The binder covered a stretch of helices and loops on the arsenate resistance operon repressor from Bacillota, where leucine, isoleucine and proline side chains lay among polar and charged ones. The binder was an 86-residue miniprotein, and the target sequence may represent just one domain of the repressor. All structures and effects on binding described here came from computation, and none was measured experimentally.

Target sequence: MKMNTIEIYDSKLTDVRAGCGGNSEVMRIATIIKALVAEGKNIHRYGLIENPEMFTVNKIVDEALKNESALAFPITVVDGEIKRNGTYPSNLELATWLGMTQEELVVLLMKAKMSSRSFCGGDCC

Starting binder: SMEAAFAKAVDVALTYVKDPKDAKILRRIKRKGRKAMRNGDKKLLRKVRRLVRKLARKYEKKTDKHDKYIHVPLIELDKALEAAIN

Structure prediction before any mutation:
């Protein structure tokens, strides 16, 4: 079965400490991507801060960064086609594009939530 | 950590900056911003934010195609500093 590839290009910082005024949508996306990758799904987030080179080599993304197009970050590309820009996709949209059922998504999110509790250490709470 | 993300954003801007005076200001922003975030020093955070905003205004006006690789990280630095102050 063909395995869809999702790429999310993002100009925002990934490190979101909710109590420190971080971006909760970036945290949500990072969390679900980690969970999806753990399940073998082909999904990547490229941040300008973490992966500036990915922006320079992708013409559509490069033009968006330079305001040479109307596209706004974040930009979500599914199998080479832009499916969303200006906002992050929902968890359900991601699951749908990856061929997952809603029930599989719920199970995935429950696993991610349990793992997240064990990572809350130090001053993040 | 927010400090680590802050430092990485400065490093991206440093990668693309060509003006050595701006590079010097960026290195100062990195050093002072990291110190201020570690210590919770809001007075220093506000000083660093003024430097970030000054550079951001400079690079907003420039038209070289790679200047956005400097400007966008500067905008993200401003957001990180605002979050750390508030």
């Amino acid at each position: 079965m063909k395995m869809n590839t999702i790429e999310i290009y993002d100009s925002k910082l990934t490190d979101v400490r909710a109590g420190c005024g971080g971006n909760s949508e970036v945290m949500r996306i990072a969390t679900i991507i980690k969970a999806l990758v753990a399940e073998g799904k082909n999904i990547h987030r490229y941040g300008l801060i973490e992966n500036p080179e990915m922006f320079t080599v992708n013409k559509i993304v490069d033009e968006a960064l330079k305001n040479e197009s109307a596209l706004a970050f974040p930009i979500t590309v599914v199998d080479g086609e832009i499916k969303r820009n200006g906002t992050y996709p929902s968890n359900l949209e991601l699951a749908t594009w990856l061929g997952m059922t809603q029930e599989e998504l719920v199970v995935l999110l429950m696993k991610a939530k349990m793992s997240s509790r064990s990572f809350c250490g130090g001053d993040c709470c | 950590s927010m400090e680590a993300a802050f430092a990485k954003a400065v490093d991206v801007a440093l990668t693309y900056v060509k003006d050595p005076k701006d590079a010097k200001i960026l290195r100062r922003i990195k050093r002072k911003g990291r110190k201020a975030m570690r210590n919770g020093d809001k007075k220093l955070l506000r000083k660093v934010r003024r430097l970030v905003r000054k550079l951001a205004r400079k690079y907003e006006k420039k038209t070289d195609k790679h200047d956005k690789y400097i400007h966008v990280p500067l905008i993200e630095l401003d957001k990180a500093l605002e979050a750390a102050i508030n």

At the start, K8, A9 and V12 in the binder's first helix gathered around target I49, with V12 also reaching P52. In the binder's fourth helix, K65 and K68 lay against target K66, while Y69, V72 and P73 shared target L48, and E76 met target K12 and L13. Each mutant was made from and compared with the parent, meaning the best design up to that point.

K65S and P73I, both in the fourth helix, were together predicted to strengthen binding greatly. Serine 65 traded the lysine's contact with target K66 for a hydrogen bond to D62. Isoleucine 73 covered target L48 and I49 as proline had, and may have steadied the helix by restoring a backbone hydrogen-bond donor. The binder shifted, its Y16 gaining hydrogen bonds to target T56 and the P52 backbone, and its H66 to the T56 backbone. Neither change was tested alone, and both were carried forward.

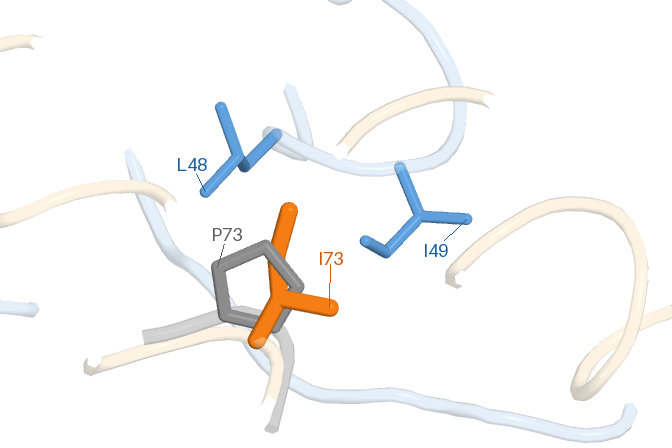
P73I beside target L48 and I49, with the old side chain in gray, the new one in orange and target residues in blue. Only one of the repeated predictions is pictured each time, with dashes for its possible hydrogen bonds; the text follows the consensus of the predictions, so the two can differ.

With E76L, predicted affinity decreased sharply. The glutamate had rested against target S11, K12 and L13, whereas leucine kept L13 and turned to L48 and I49. The binder moved, and its V12 lost target I49 and P52. A polar residue here may help keep the fourth helix aligned with the S11 loop. The parent was retained.

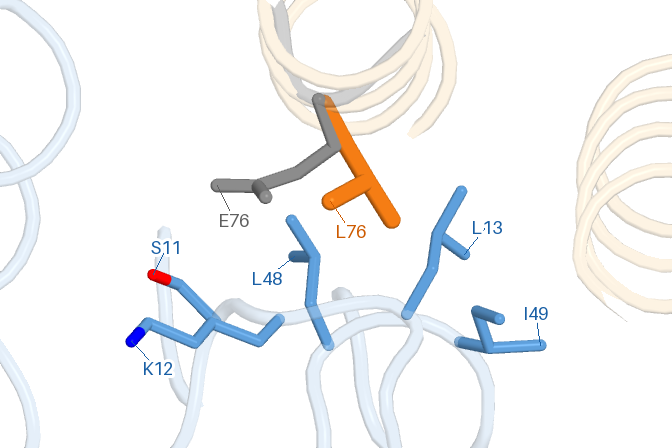
E76L with target S11, K12, L13, L48 and I49, the parent laid onto the mutant's pose.

The first-helix mutant V12F was expected to be a much weaker binder. Phenylalanine kept valine's contacts with target I49 and P52 and added L48, but binder Y16 and H66 lost their hydrogen bonds around target P52 and T56. The ring was probably too bulky to fit without disturbing its neighbours.

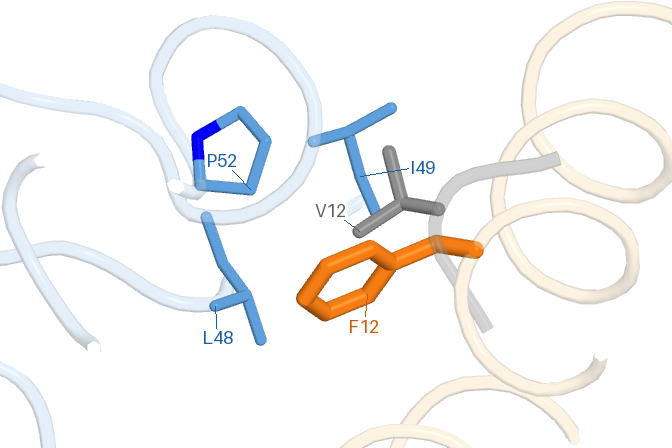
V12F next to target L48, I49 and P52.

M2S with L77F was predicted to be tolerated, leaving binding about the same. Methionine 2, early in the first helix, had touched target D15, and leucine 77, in the fourth, had only grazed target L13. Neither replacement made a lasting contact, suggesting that both positions were peripheral. The changes were not kept.

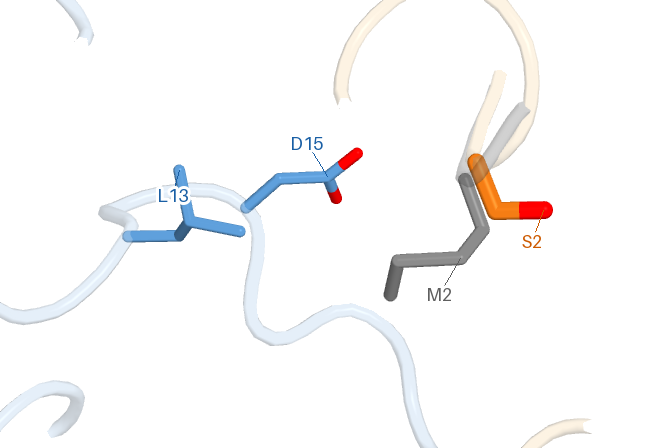
M2S shown with target L13 and D15.

Combining A9W and H66Y was predicted to be very damaging. In the first helix, tryptophan reached target L13 as well as alanine's partner I49. In the fourth, tyrosine stayed against target T56 but lacked the histidine's hydrogen bond to its backbone. Crowding at binder position 9, the missing bond, or both could have been responsible.

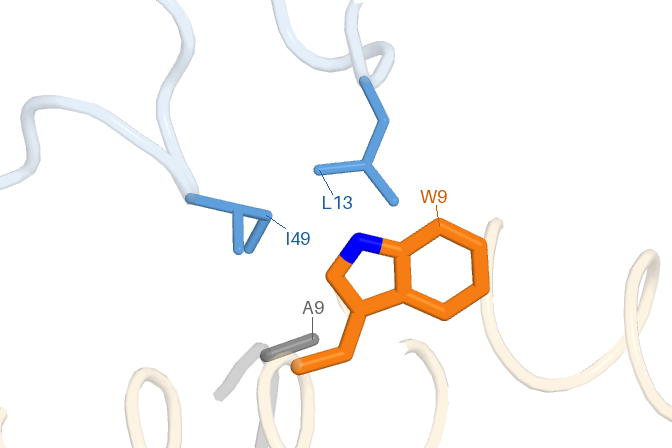
A9W alongside target L13 and I49.

K68A was predicted to weaken binding. This fourth-helix lysine had lain along target L65 and hydrogen-bonded to the backbone of target L65 and E68. Alanine preserved the nonpolar contact but had no side-chain donor, which probably accounted for the loss in this parent. Binder H66 also lay less closely against target T56.

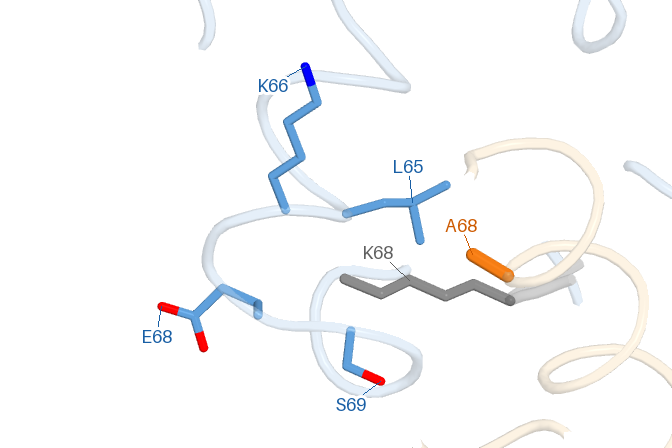
K68A facing target L65, K66, E68 and S69.

The mutant carrying Y16F, S65F and Y69G was predicted to bind far more weakly. Without their hydroxyls, binder position 16 lost its hydrogen bonds to target P52 and T56, and position 65 its bond to target D62. Tyrosine 69 had nestled among target L48, F55, V61 and L65 and bonded to the F55 backbone, whereas glycine scarcely reached the surface. Both phenylalanines found new contacts, apparently too little to compensate, though no change could be blamed individually.

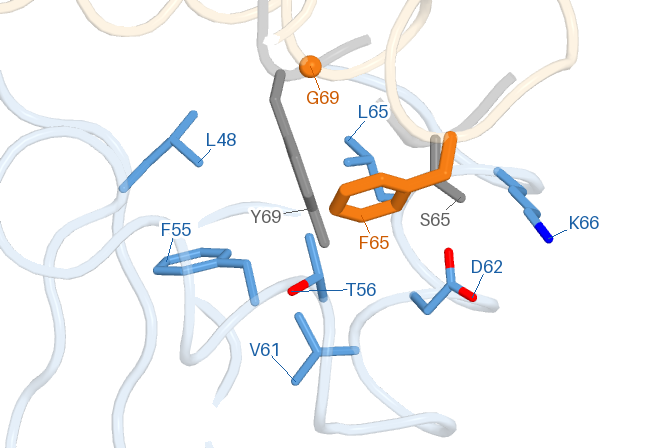
Y69G and S65F among target L48, F55, T56, V61, D62, L65 and K66.

Predicted affinity fell steeply with M2N and K8L, both in the first helix. In the parent, methionine 2 had met target D15 and lysine 8 had leaned on target I49. The mutant could not be placed reliably on the target, so there were no new contacts to explain the result.

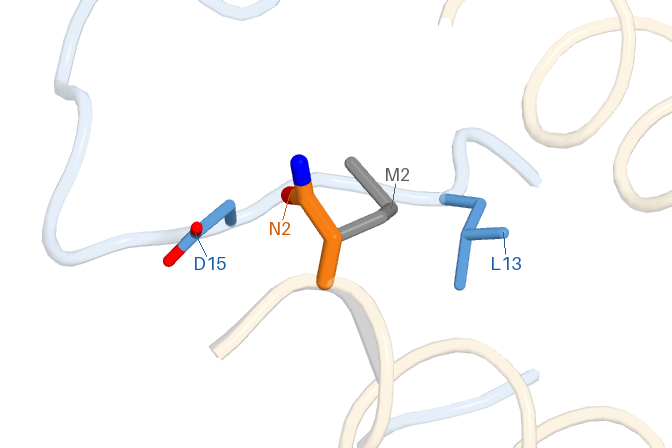
M2N near target L13 and D15, the mutant laid onto the parent's pose.

S1H, M2S and K8L together were predicted to weaken binding greatly. The terminal histidine took up contact with target D15 as position 2 gave it up, and leucine 8 remained on target I49. Further away, binder Y16 and H66 lost their hydrogen bonds to target T56. The earlier tolerance of M2S pointed toward the other two changes without separating them.

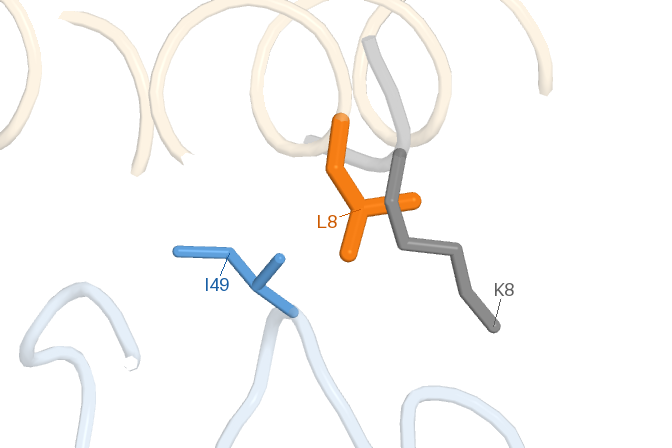
K8L beside target I49.

On its own, K8V was expected to give a far weaker binder. Valine touched target I49 just as lysine had, although binder H66 lost its bond to the target T56 backbone. The local contacts did not explain so large an effect. Lysine's charge or its long, flexible chain may have mattered.

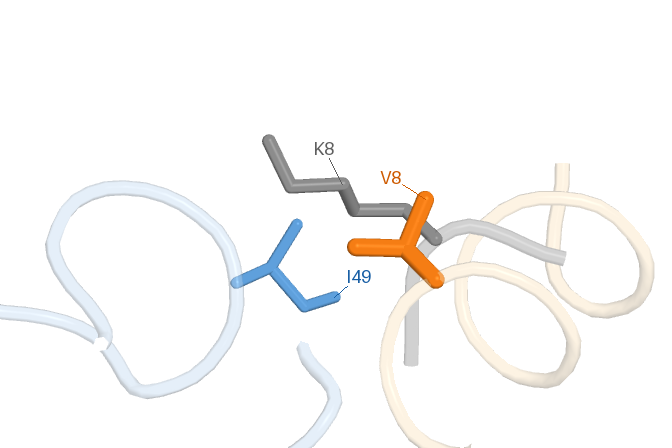
K8V beside target I49.

The fourth-helix mutant Y69Q was predicted to bind more tightly. Glutamine kept target L48, gave up the ring's contacts with F55, V61 and L65, and hydrogen-bonded to the backbone of P52 instead of F55. Binder Y16 lost its hydrogen bonds, but binder H71 gained one to target S69, and binder V72 reached target L48. A slimmer side chain may have let the rest of the helix settle closer. This mutant became the parent.

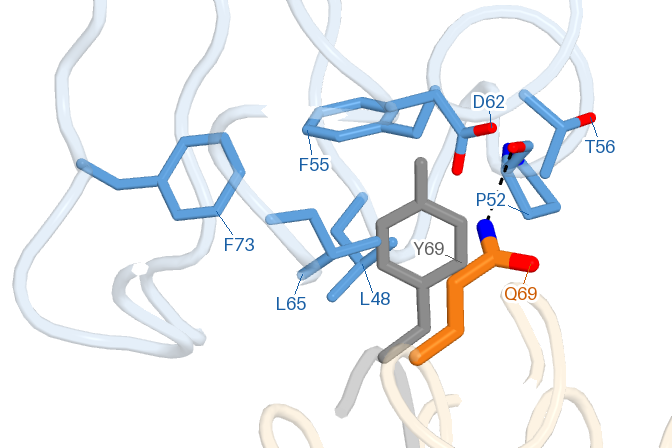
Y69Q surrounded by target L48, P52, F55, T56, D62, L65 and F73.

A9L, Q69T and H71N were jointly predicted to be highly damaging. Leucine 9 added target L48 to alanine's partners L13 and I49. Threonine 69 and asparagine 71 only skimmed the surface, losing the hydrogen bonds to target P52 and S69 respectively. The binder changed position, and its S65 let go of target D62. A new salt bridge from binder K68 to that aspartate apparently could not offset these losses.

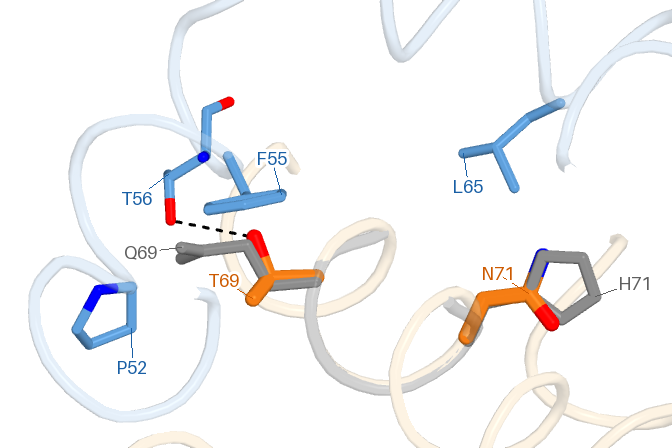
Q69T and H71N with target P52, F55, T56 and L65, the parent laid onto the mutant's pose.

With Q69S, I73Y and I75N, all in the fourth helix, predicted affinity decreased greatly. Glutamine 69 had bonded to the target P52 backbone, isoleucine 73 had covered target L48 and I49, and isoleucine 75 had rested on target A70. No dependable arrangement emerged for the mutant, leaving it unclear whether shorter reach, added bulk or added polarity did the harm.

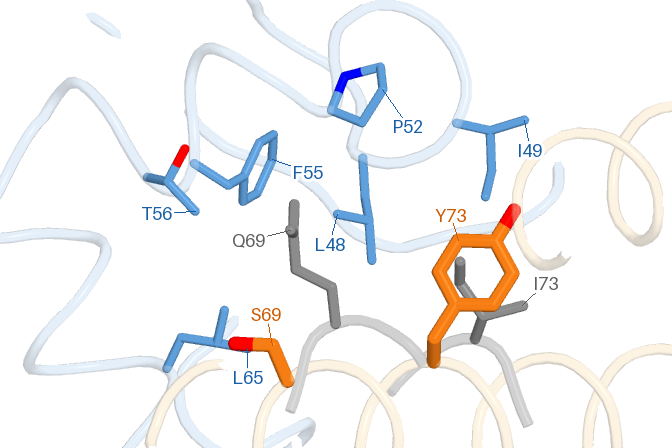
I73Y and Q69S with target L48, I49, P52, F55, T56 and L65, the mutant laid onto the parent's pose.

V72F was predicted to weaken binding substantially. Valine, in the fourth helix, had fitted among target L48, S69 and A70, while phenylalanine reached toward target L65 and F73 instead. Binder H71 lost its hydrogen bond to target S69, and binder I75 came off target A70. The ring probably propped this part of the helix away from the target loop.

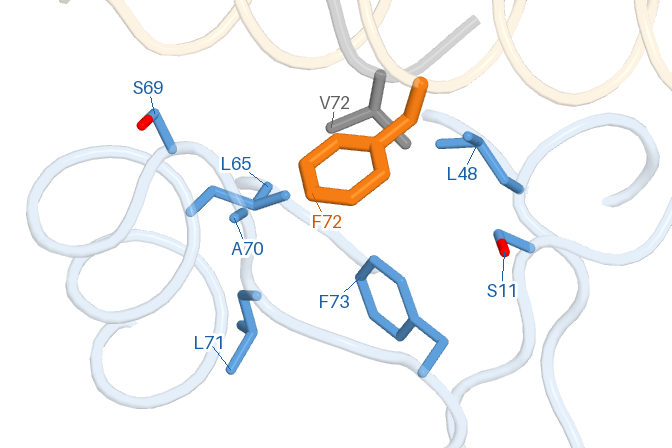
V72F amid target S11, L48, L65, S69, A70, L71 and F73.

The single mutant K8L was predicted to bind much more weakly. Lysine had lain against target I49, but with leucine the complex was too uncertain to interpret. Together with K8V, this suggested that a nonpolar side chain was no substitute for lysine here, even beside an isoleucine.

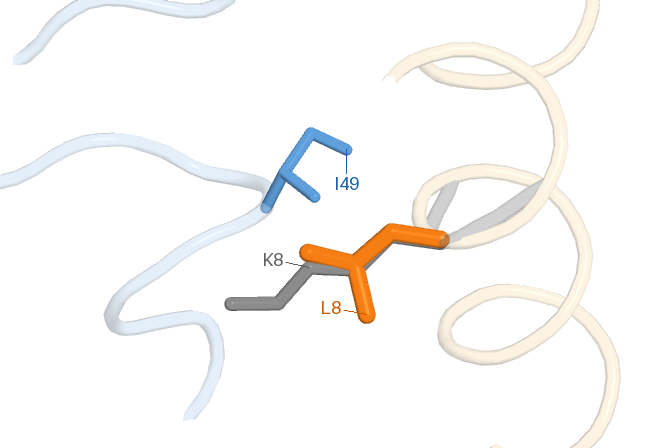
K8L and target I49, the mutant laid onto the parent's pose.

A large drop in predicted affinity followed A9I. Alanine had sat against target L13 and I49, and the mutant had no well-defined placement. A branched side chain may not fit where the first helix passes the target so closely, which would agree with the mutants containing A9W and A9L.

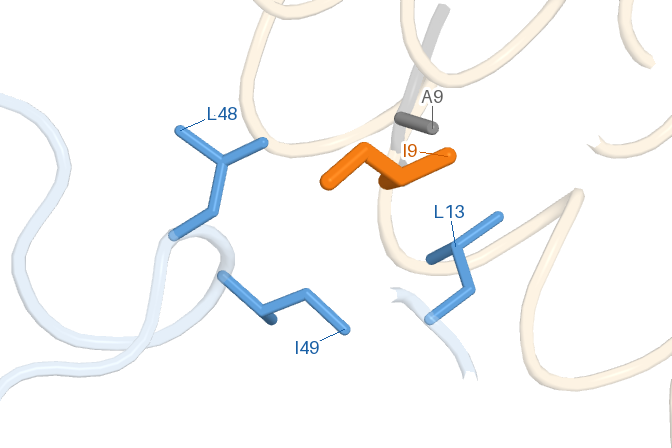
A9I next to target L13, L48 and I49.

A9S, Y16F and Q69G in combination were expected to make a much weaker binder. Serine 9 only brushed alanine's partners, target L13 and I49, while phenylalanine 16 kept tyrosine's contact with target P52. Glycine 69 lost the bond to that proline's backbone and most of the contact with target L48, and binder E76 lost a hydrogen bond to target S11. Glycine may also have loosened the helix, but its share was not isolated.

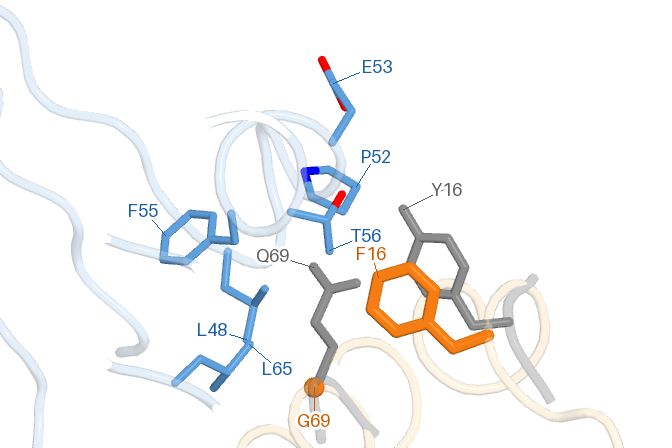
Q69G and Y16F with target L48, P52, E53, F55, T56 and L65.

Pairing S65Y with K68A was predicted to be severely damaging. Serine 65 had hydrogen-bonded to target D62 and K66, whereas tyrosine lay across them and target T56 without those bonds. Alanine 68 kept target L65 but lost K66. A short polar residue seemed better suited than a ring to this charged patch, although K68A could have contributed.

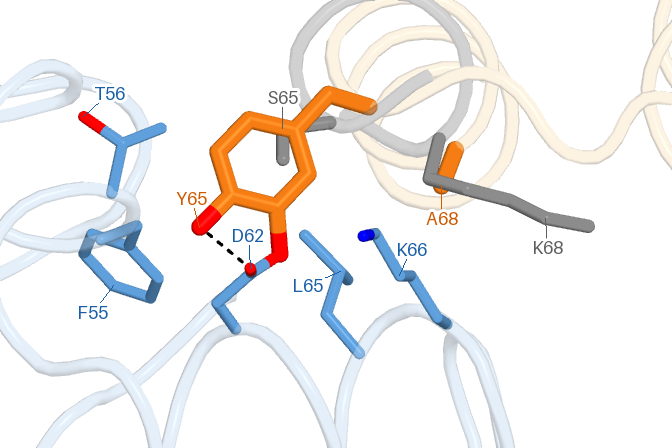
S65Y and K68A opposite target F55, T56, D62, L65 and K66.

Predicted affinity increased with T63G, K68A and Q69I. Isoleucine 69 kept target L48 and replaced glutamine's backbone hydrogen bond with nonpolar contact on target P52, a plausible match for those two side chains. Alanine 68 still met target L65 and K66, and binder loop position 63 hardly reached target K66 before or after. Lysine 68 had no hydrogen bonds to the target left in this parent, so removing it may have cost less than earlier. The three changes were carried forward, with their separate effects unknown.

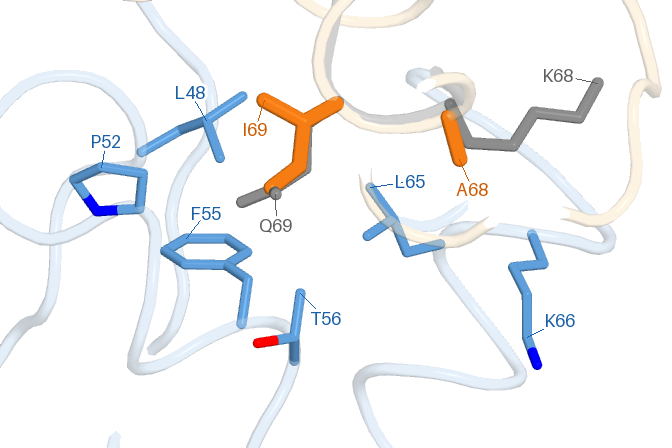
Q69I and K68A with target L48, P52, F55, T56, L65 and K66.

This mutant was the best design overall. It differed from the start by T63G, K65S, K68A, Y69I and P73I, and was predicted to bind far more tightly, through a confidently modelled interface.

Final binder: SMEAAFAKAVDVALTYVKDPKDAKILRRIKRKGRKAMRNGDKKLLRKVRRLVRKLARKYEKKGDSHDAIIHVILIELDKALEAAIN

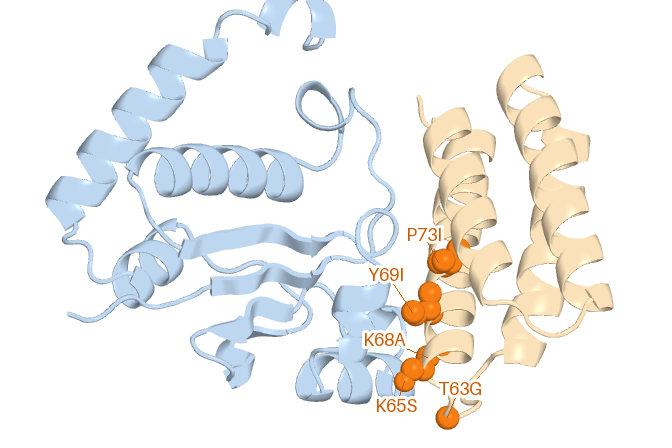
The whole final complex, with the target in pale blue, the binder in pale orange and side chains that differ from the start as orange spheres.

The predictions favored compact nonpolar side chains over the target's L13, L48, I49 and P52, supplied by binder A9, V12, I69, V72 and I73, with I75 on target A70. At binder position 69, glutamine outperformed tyrosine, and isoleucine belonged to the best combination, while glycine, serine and threonine appeared only in mutants predicted to bind far more weakly. Around this centre, the favored design kept polar residues: binder K8 along target I49, and binder Y16, S65, H71 and E76 hydrogen-bonded to target E53, D62, S69 and S11 respectively.

The predictions argued against phenylalanine at binder positions 12 and 72, added bulk at 9, and nonpolar replacements for K8 or E76. Lysine at binder position 68 seemed worth keeping when it bonded to the target backbone. Overall, they favored small to medium side chains at the centre, with the polar contacts around the rim left intact.